The target was a DUF2934 domain-containing protein from Chromatiaceae.

Target sequence: MTAETFTVTSPNAEERHSMIAVAAYFLAEQRGFLPGEAERDWELAEHQIECMLERLRQAGKPTEGLSATDIRNALRLLSD

Starting nanobody, numbered sequentially along the chain: EVQLVESGGGLVQPGGSLRLSCAASGRTSDLLSMAWFRQAPGQEREFVAGILLVIGRTLYADSVRGRFTNSRDNSKNTLYLQMNSLRAEDTAVYYCAATDKLTFRDSVKESRMNYWGQGTLVTVSS

The predicted pose of the binder on its target:
Amino acid sequence: MTAETFTVTSPNAEERHSMIAVAAYFLAEQRGFLPGEAERDWELAEHQIECMLERLRQAGKPTEGLSATDIRNALRLLSD
Amino acid sequence: EVQLVESGGGLVQPGGSLRLSCAASGRTSDLLSMAWFRQAPGQEREFVAGILLVIGRTLYADSVRGRFTNSRDNSKNTLYLQMNSLRAEDTAVYYCAATDKLTFRDSVKESRMNYWGQGTLVTVSS
Repeated sequence: MTAETFTVTSPNAEERHSMIAVAAYFLAEQRGFLPGEAERDWELAEHQIECMLERLRQAGKPTEGLSATDIRNALRLLSD
Repeated sequence: EVQLVESGGGLVQPGGSLRLSCAASGRTSDLLSMAWFRQAPGQEREFVAGILLVIGRTLYADSVRGRFTNSRDNSKNTLYLQMNSLRAEDTAVYYCAATDKLTFRDSVKESRMNYWGQGTLVTVSS
């Protein structure tokens, strides 16, 4: 039944994990890679990625072609 | 902008080895993957080997698995390709490529690469 194409919508678990890993890496980079915050970085990254994906879903936009800049922008919305 | 410079190509006998290098410079902090592609005369460019920079996962084309090894230098944004047990069919121009786009486990595509080096020639001949 499932027909997966590059225009089909929700990322699978592996794709989602990769997005979160990149986001967590950028959060750690912001703190100069100081140790001891990896778990908190992951939790924040997970939240911001889920928010980004929901915004894309609501706008009918694909997740294909997302870049480092898109991830950094998702993290910037965290500051407020 | 990112600049990629390949080196290490040359003439080698079948069964021999070469190590290619790709030095990345410029705004490298946004790169998410790097890869090697190759193009033999009269053929389309094909994927050889890649690395997902955040996770550190290496990926290989079936034709080179077990013979080629990707690695990188943490401090220099340099990607290496160790090529062992070389065969005549490995003769090609080898290109380094990099992208700031998300690349998933089994999905390194030429069309996703933002930056390309000028290539380095590897000739495997008796």

All structures and binding effects described here were predicted by computation, not measured in a laboratory.

In the first step, with Ser29→Thr + Asp30→Gly + Arg105→Thr + Lys109→Asn in the binder, the target was predicted to be engaged far worse than by the starting design. Asp30 in CDR1 and Arg105 in CDR3 had formed salt bridges with target Arg72 and Glu14, respectively. Removing both charges may have left the binder poorly anchored, and no reliable pose emerged.

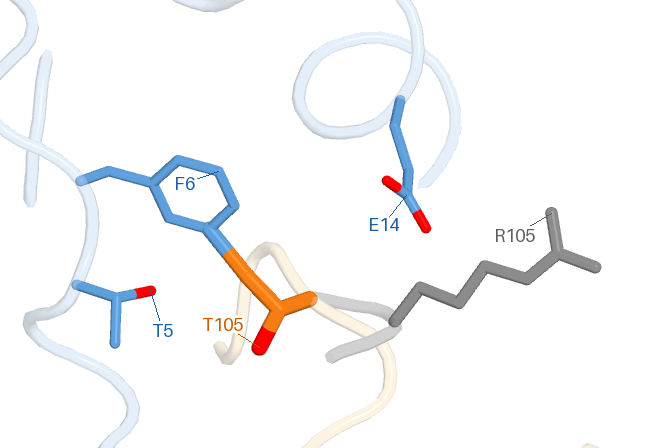
Arg105→Thr near target Thr5, Phe6 and Glu14, with the old side chain gray, the new one orange and target residues blue. Only one of the repeated predictions is pictured each time, with dashes for its possible hydrogen bonds; some don't hold up in repeat predictions, and the text doesn't count them.

Val54→Ile + Ile55→Asp + Lys101→Arg was a predicted gain for binding and became the best design so far. In CDR2, Ile54 kept valine's packing against target Ala21, Val22 and Tyr25, while Asp55 added a hydrogen bond to target Ser18. In CDR3, lysine had only grazed the target's Gly65–Ser67 loop, but Arg101 lay against it and hydrogen-bonded to the Gly65 backbone. These additions apparently outweighed the loss of Arg105's salt bridge to target Glu14 and Leu102's packing on target Leu66.

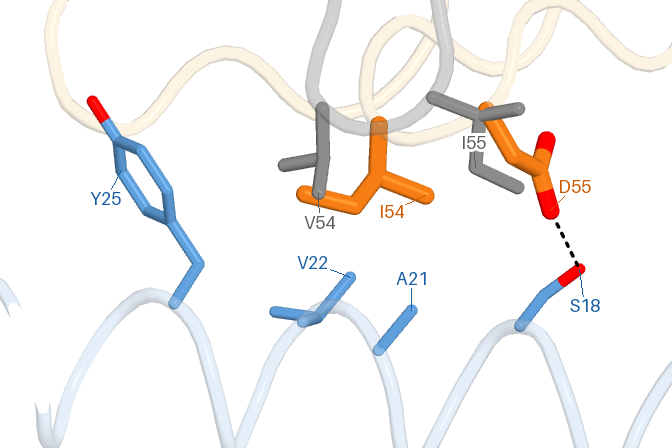
Val54→Ile + Ile55→Asp beside target Ser18, Ala21, Val22 and Tyr25.

Asp30→Leu + Asp55→Gly + Arg57→Gly was likely a major setback, according to the predictions. Leucine could not pair with target Arg72, and Gly55 had no side chain to bond with target Ser18. Arg57 had made only glancing contacts, so the missing aspartates were the more plausible cause.

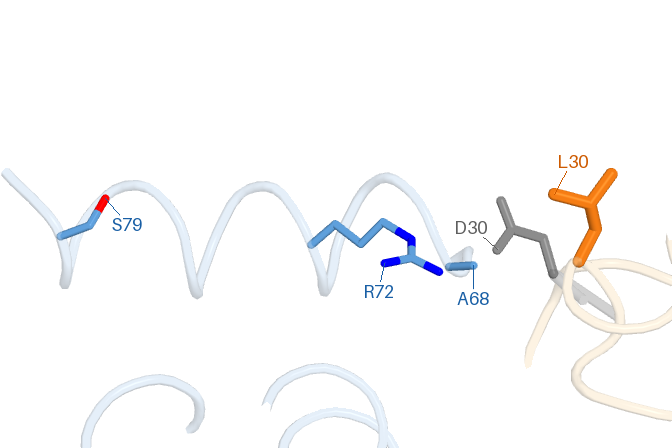
Asp30→Leu near target Ala68, Arg72 and Ser79.

With Thr103→Val + Asp106→Pro + Glu110→Leu + Arg112→Tyr in place, predicted engagement was better than for the best design so far, and all four were kept. Position 112 traded a salt bridge with target Glu64 for packing on target Gly65, whose lack of a side chain lets a flat ring approach the backbone. The other three new residues made no lasting target contact, leaving their contribution unclear.

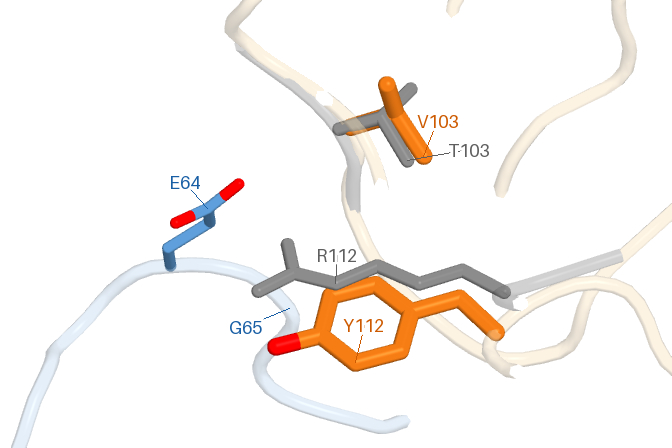
Arg112→Tyr + Thr103→Val near target Glu64 and Gly65.

Ile54→Val + Arg101→Lys + Val108→Gly + Asn114→Gln was a predicted loss for binding. The smaller Val54 no longer packed against target Tyr25. Lys101 still lay along the target loop but lacked arginine's hydrogen bond to Gly65. Positions 108 and 114 had no regular contact before or after.

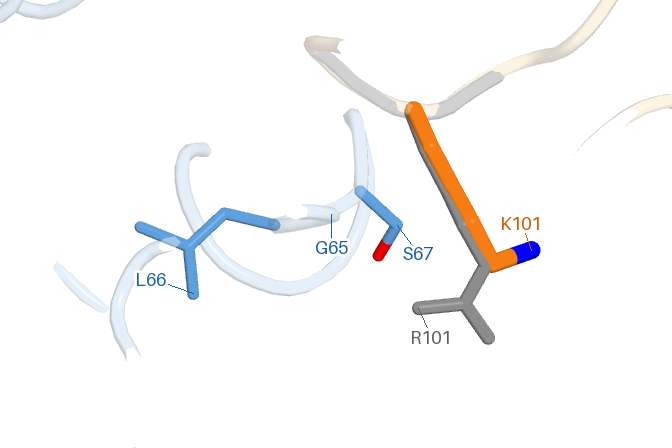
Arg101→Lys against target Gly65, Leu66 and Ser67.

The next step, Ile54→Val + Arg101→Lys + Pro106→Ser + Val108→Pro, was a likely setback in the modelling. The same contacts with target Tyr25 and Gly65 disappeared, while positions 106 and 108 stayed off the interface. The repetition implicated the two shared substitutions without separating them.

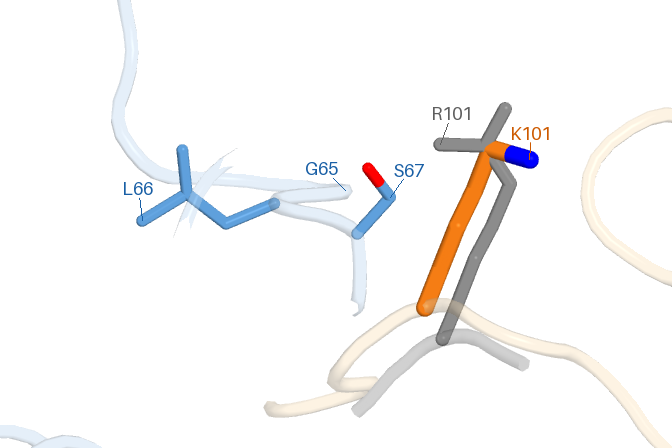
Arg101→Lys beside target Gly65, Leu66 and Ser67.

With Ile54→Val + Arg101→Leu + Arg105→Lys in place, the target was predicted to be engaged worse than by the best design so far. Valine again fell short of target Tyr25, and Leu101 lost both the Gly65 hydrogen bond and the packing on Leu66. Lys105 gave up a salt bridge that arginine had by then formed with target Glu15. Tyr112 also left target Gly65, although Leu102 gained contact with target Val22.

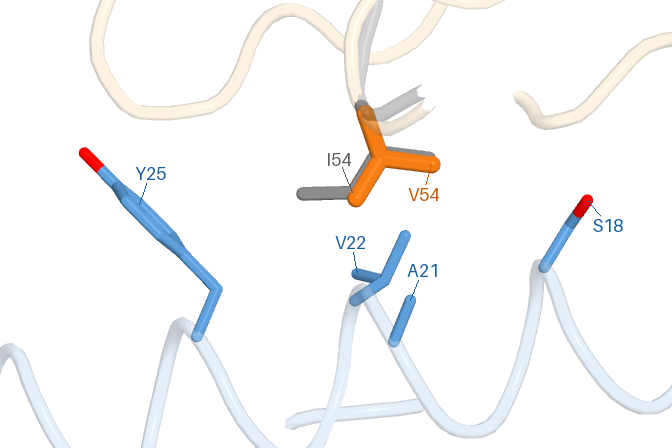
Ile54→Val near target Ser18, Ala21, Val22 and Tyr25.

Asp30→Pro + Leu32→Gly + Arg101→Pro + Tyr112→Arg was a large computed loss for binding, with no dependable pose. It removed the partner of target Arg72, the leucine resting on target Val22 and Ala68, and two side chains covering target Gly65. The prolines may also have distorted the binder's loops.

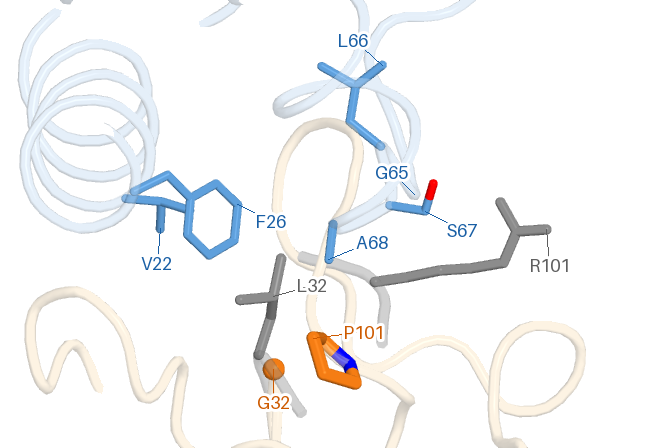
Arg101→Pro + Leu32→Gly, laid onto the earlier design's pose, near target Val22, Phe26 and Gly65–Ala68.

Leu52→Ile + Val108→Ser + Lys109→Trp + Met113→Ala was modelled as a likely improvement and became the best design so far. Where valine had made no stable contact, Ser108 packed against target Glu64 and hydrogen-bonded to it. Arg105's backbone and Tyr112 also gained hydrogen bonds to that glutamate, and Leu102 packed on target Val22. Ile52 only brushed target Ser18, as leucine had, and Trp109 and Ala113 stayed clear. The network around Glu64 offered a plausible explanation, though no substitution was tested alone.

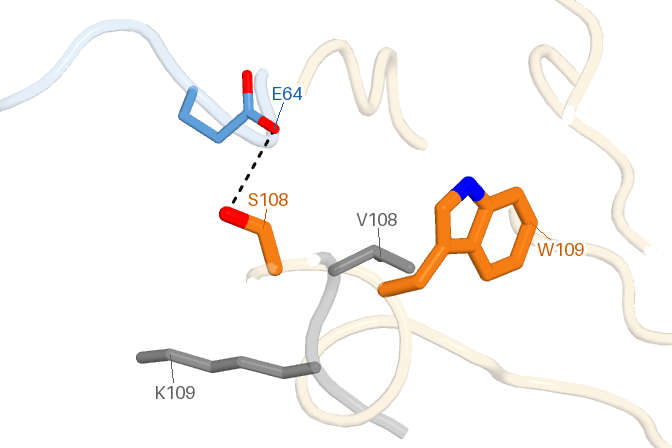
Val108→Ser + Lys109→Trp, shown with target Glu64.

With Ile54→Phe + Arg101→Tyr + Leu102→Tyr + Ser108→His in place, predicted engagement was far worse than for the best design so far, and the pose was uncertain. Leu102 had rested on target Met19 and Val22 while its backbone bonded to target Gly65 and Leu66. Four rings at closely fitted positions may have crowded the interface.

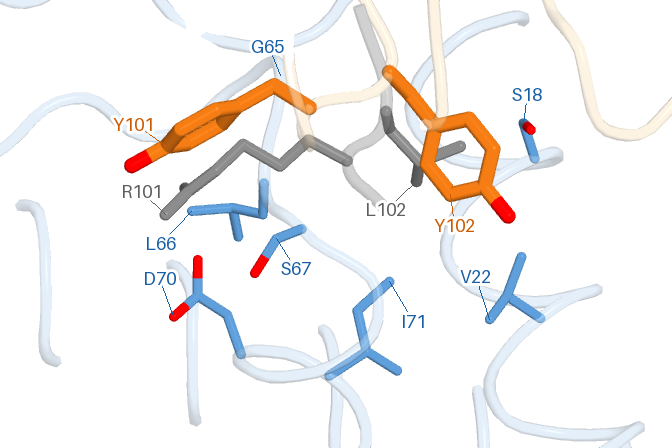
Leu102→Tyr + Arg101→Tyr near target Ser18, Val22, Gly65–Ser67, Asp70 and Ile71.

Leu102→Tyr + Val103→Lys + Phe104→Ala was a heavy predicted loss for binding. Phe104 had covered target Glu15, Ser18 and Met19, which alanine was too small to do. The binder adopted a different pose, with Tyr102 against target Glu14 and Ser18, and with Lys103 and the Ala104 backbone at target His17. This suggested that the original hydrophobic pair helped position CDR3.

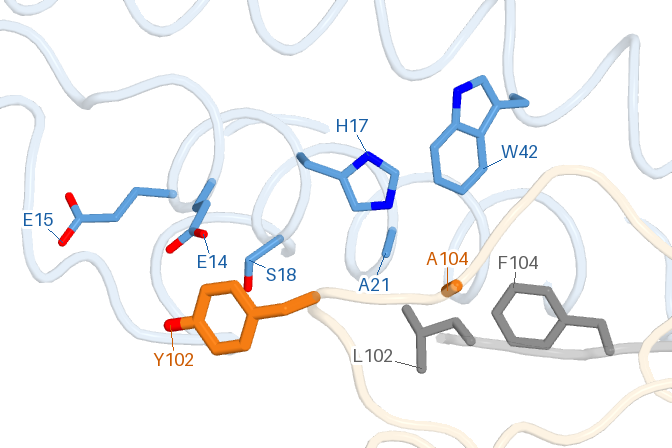
Leu102→Tyr + Phe104→Ala, with the old binder laid onto the new pose, near target Glu14, Glu15, His17, Ser18, Ala21 and Trp42.

Asp100→Asn + Arg101→Gly + Phe104→Tyr + Tyr112→Gln was likely a setback for predicted binding. Asn100 preserved the backbone hydrogen bond to target Ala68, and Tyr104 kept the ring's packing while adding a bond to the backbone of target Glu15. Gly101 and Gln112, however, scarcely reached the target loop, which probably cost more than was gained.

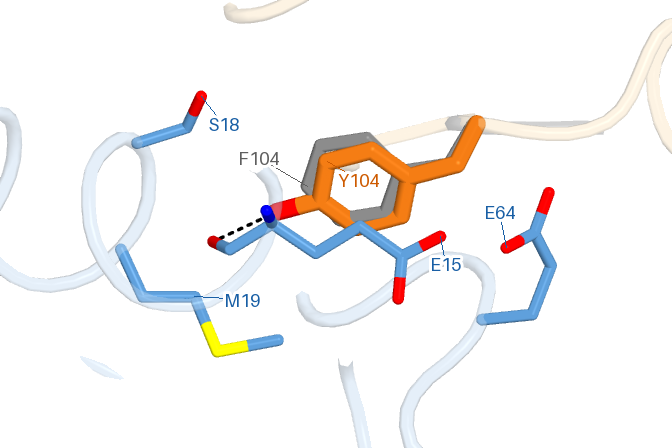
Phe104→Tyr against target Glu15, Ser18, Met19 and Glu64.

With Ile54→Leu + Arg57→Glu + Asp100→Pro + Tyr112→Phe in place, the target was predicted to be engaged far worse than by the best design so far. Arg57 had come to form a salt bridge with target Glu14, and glutamate put like charges together. Pro100, lacking an amide hydrogen, lost the backbone bond to target Ala68. Leu54 and Phe112 kept their packing, but without a hydroxyl Phe112 could not bond to target Glu64. Asp30 also lost its hold on target Ala68 and Arg72.

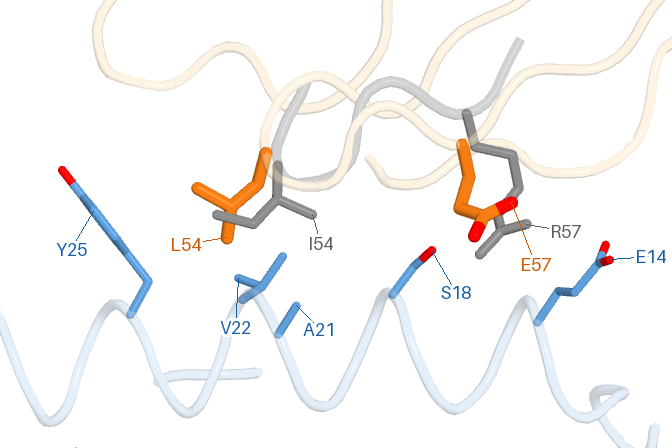
Ile54→Leu + Arg57→Glu near target Glu14, Ser18, Ala21, Val22 and Tyr25.

Asp30→Ser + Arg57→Pro + Leu102→Ile + Arg105→Leu was a large predicted loss for binding. The salt bridges to target Arg72 and Glu14 vanished, as did Asp100's bond to target Ala68. Ile102 kept its backbone bonds but shifted from target Met19 toward Ile71. Leu105 retained arginine's packing and backbone bond at target Glu64, so the damage probably arose elsewhere.

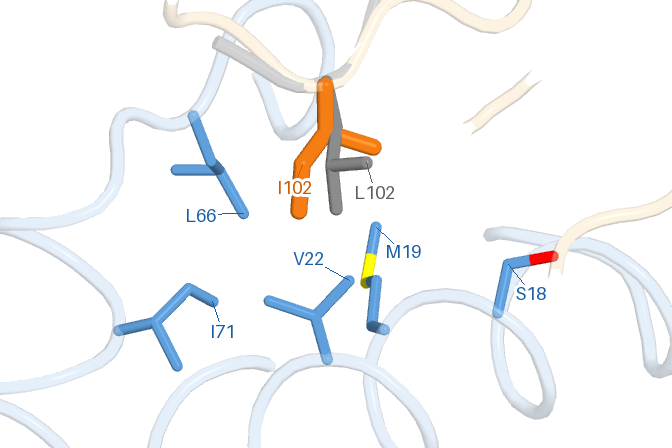
Leu102→Ile among target Ser18, Met19, Val22, Leu66 and Ile71.

Asp30→Asn + Leu32→Tyr + Phe104→Trp was likely a severe setback, with no trustworthy pose computed. Asparagine resembled aspartate but lacked the charge to pair with target Arg72. The larger aromatics may have overfilled the sites at target Val22 and Ala68, and at Glu15, Ser18 and Met19.

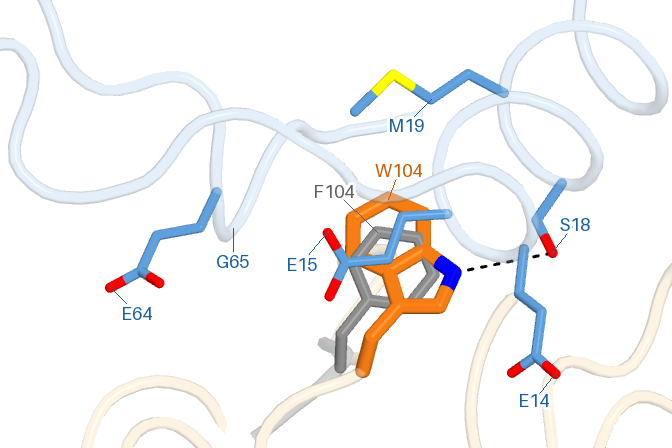
Phe104→Trp near target Glu14, Glu15, Ser18, Met19, Glu64 and Gly65.

With Ile54→Pro + Val103→Pro + Ser107→Ala + Tyr112→Arg in place, modelled engagement fell far below that of the best design so far. Pro54 kept target Val22 but lost Ala21 and Tyr25. Arg112 only skimmed target Glu64 and Gly65, without recovering its earlier salt bridge, and Arg105's backbone bond to Glu64 broke. Positions 103 and 107 contributed little direct contact either way.

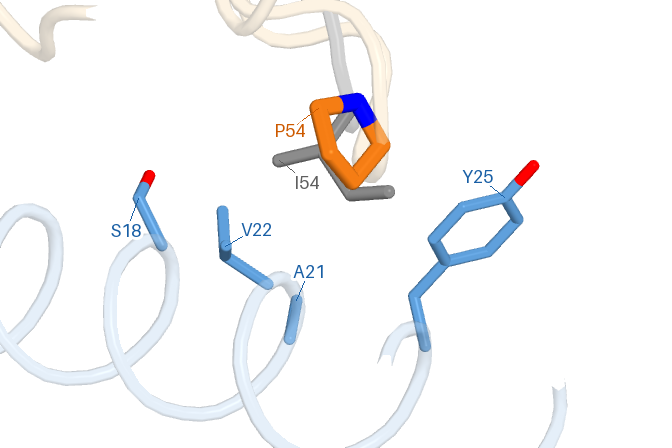
Ile54→Pro beside target Ser18, Ala21, Val22 and Tyr25.

Leu32→Ser + Ile54→Met + Arg57→Leu + Phe104→Tyr was a substantial predicted loss for binding. Ser32 lost target Val22 and nearly left Ala68, while the contacts of Asp30 and Asp100 with that region disappeared. Met54 exchanged target Ala21 for Phe26, and Leu57 touched target Glu14 without a salt bridge. New contacts, including a hydrogen bond from Tyr104 to target Ser18, evidently did not compensate.

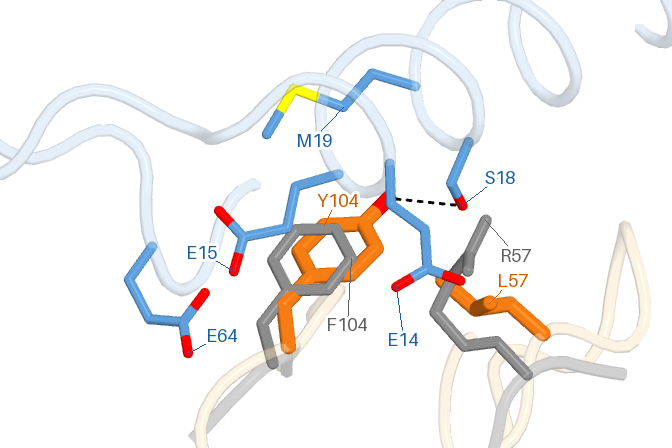
Phe104→Tyr + Arg57→Leu near target Glu14, Glu15, Ser18, Met19 and Glu64.

The best design overall combined the substitutions of the second, fourth and ninth steps. It was predicted, with a confidently modelled interface, to bind far better than the start.

Final sequence: EVQLVESGGGLVQPGGSLRLSCAASGRTSDLLSMAWFRQAPGQEREFVAGIILIDGRTLYADSVRGRFTNSRDNSKNTLYLQMNSLRAEDTAVYYCAATDRLVFRPSSWLSYANYWGQGTLVTVSS

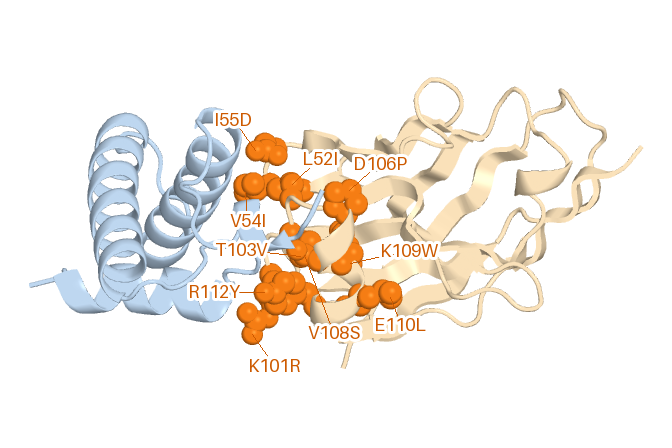
The final complex, with the target pale blue, the binder pale orange and side chains differing from the start as orange spheres.

Because substitutions always came in groups, the preferences of individual positions remained inferences. Against the target helix bearing Met19, Val22 and Tyr25, the predictions favored medium-sized aliphatic side chains at binder positions 32, 54 and 102, namely leucine, isoleucine and leucine, together with the ring of Phe104. Around this core they favored Asp30 opposite target Arg72, Arg57 opposite target Glu14, and Asp55 accepting a hydrogen bond from target Ser18.

Along target Glu64–Ala68, they favored backbone hydrogen bonds from binder positions 100, 102, 104 and 105, reinforced by Arg101, a small hydroxyl side chain at 108 and tyrosine at 112. They argued against removing the charge at 30, placing an acid at 57 or proline at 100, shrinking or greatly enlarging the hydrophobic side chains, and giving up the packing and hydrogen bonds of Arg101 and Tyr112.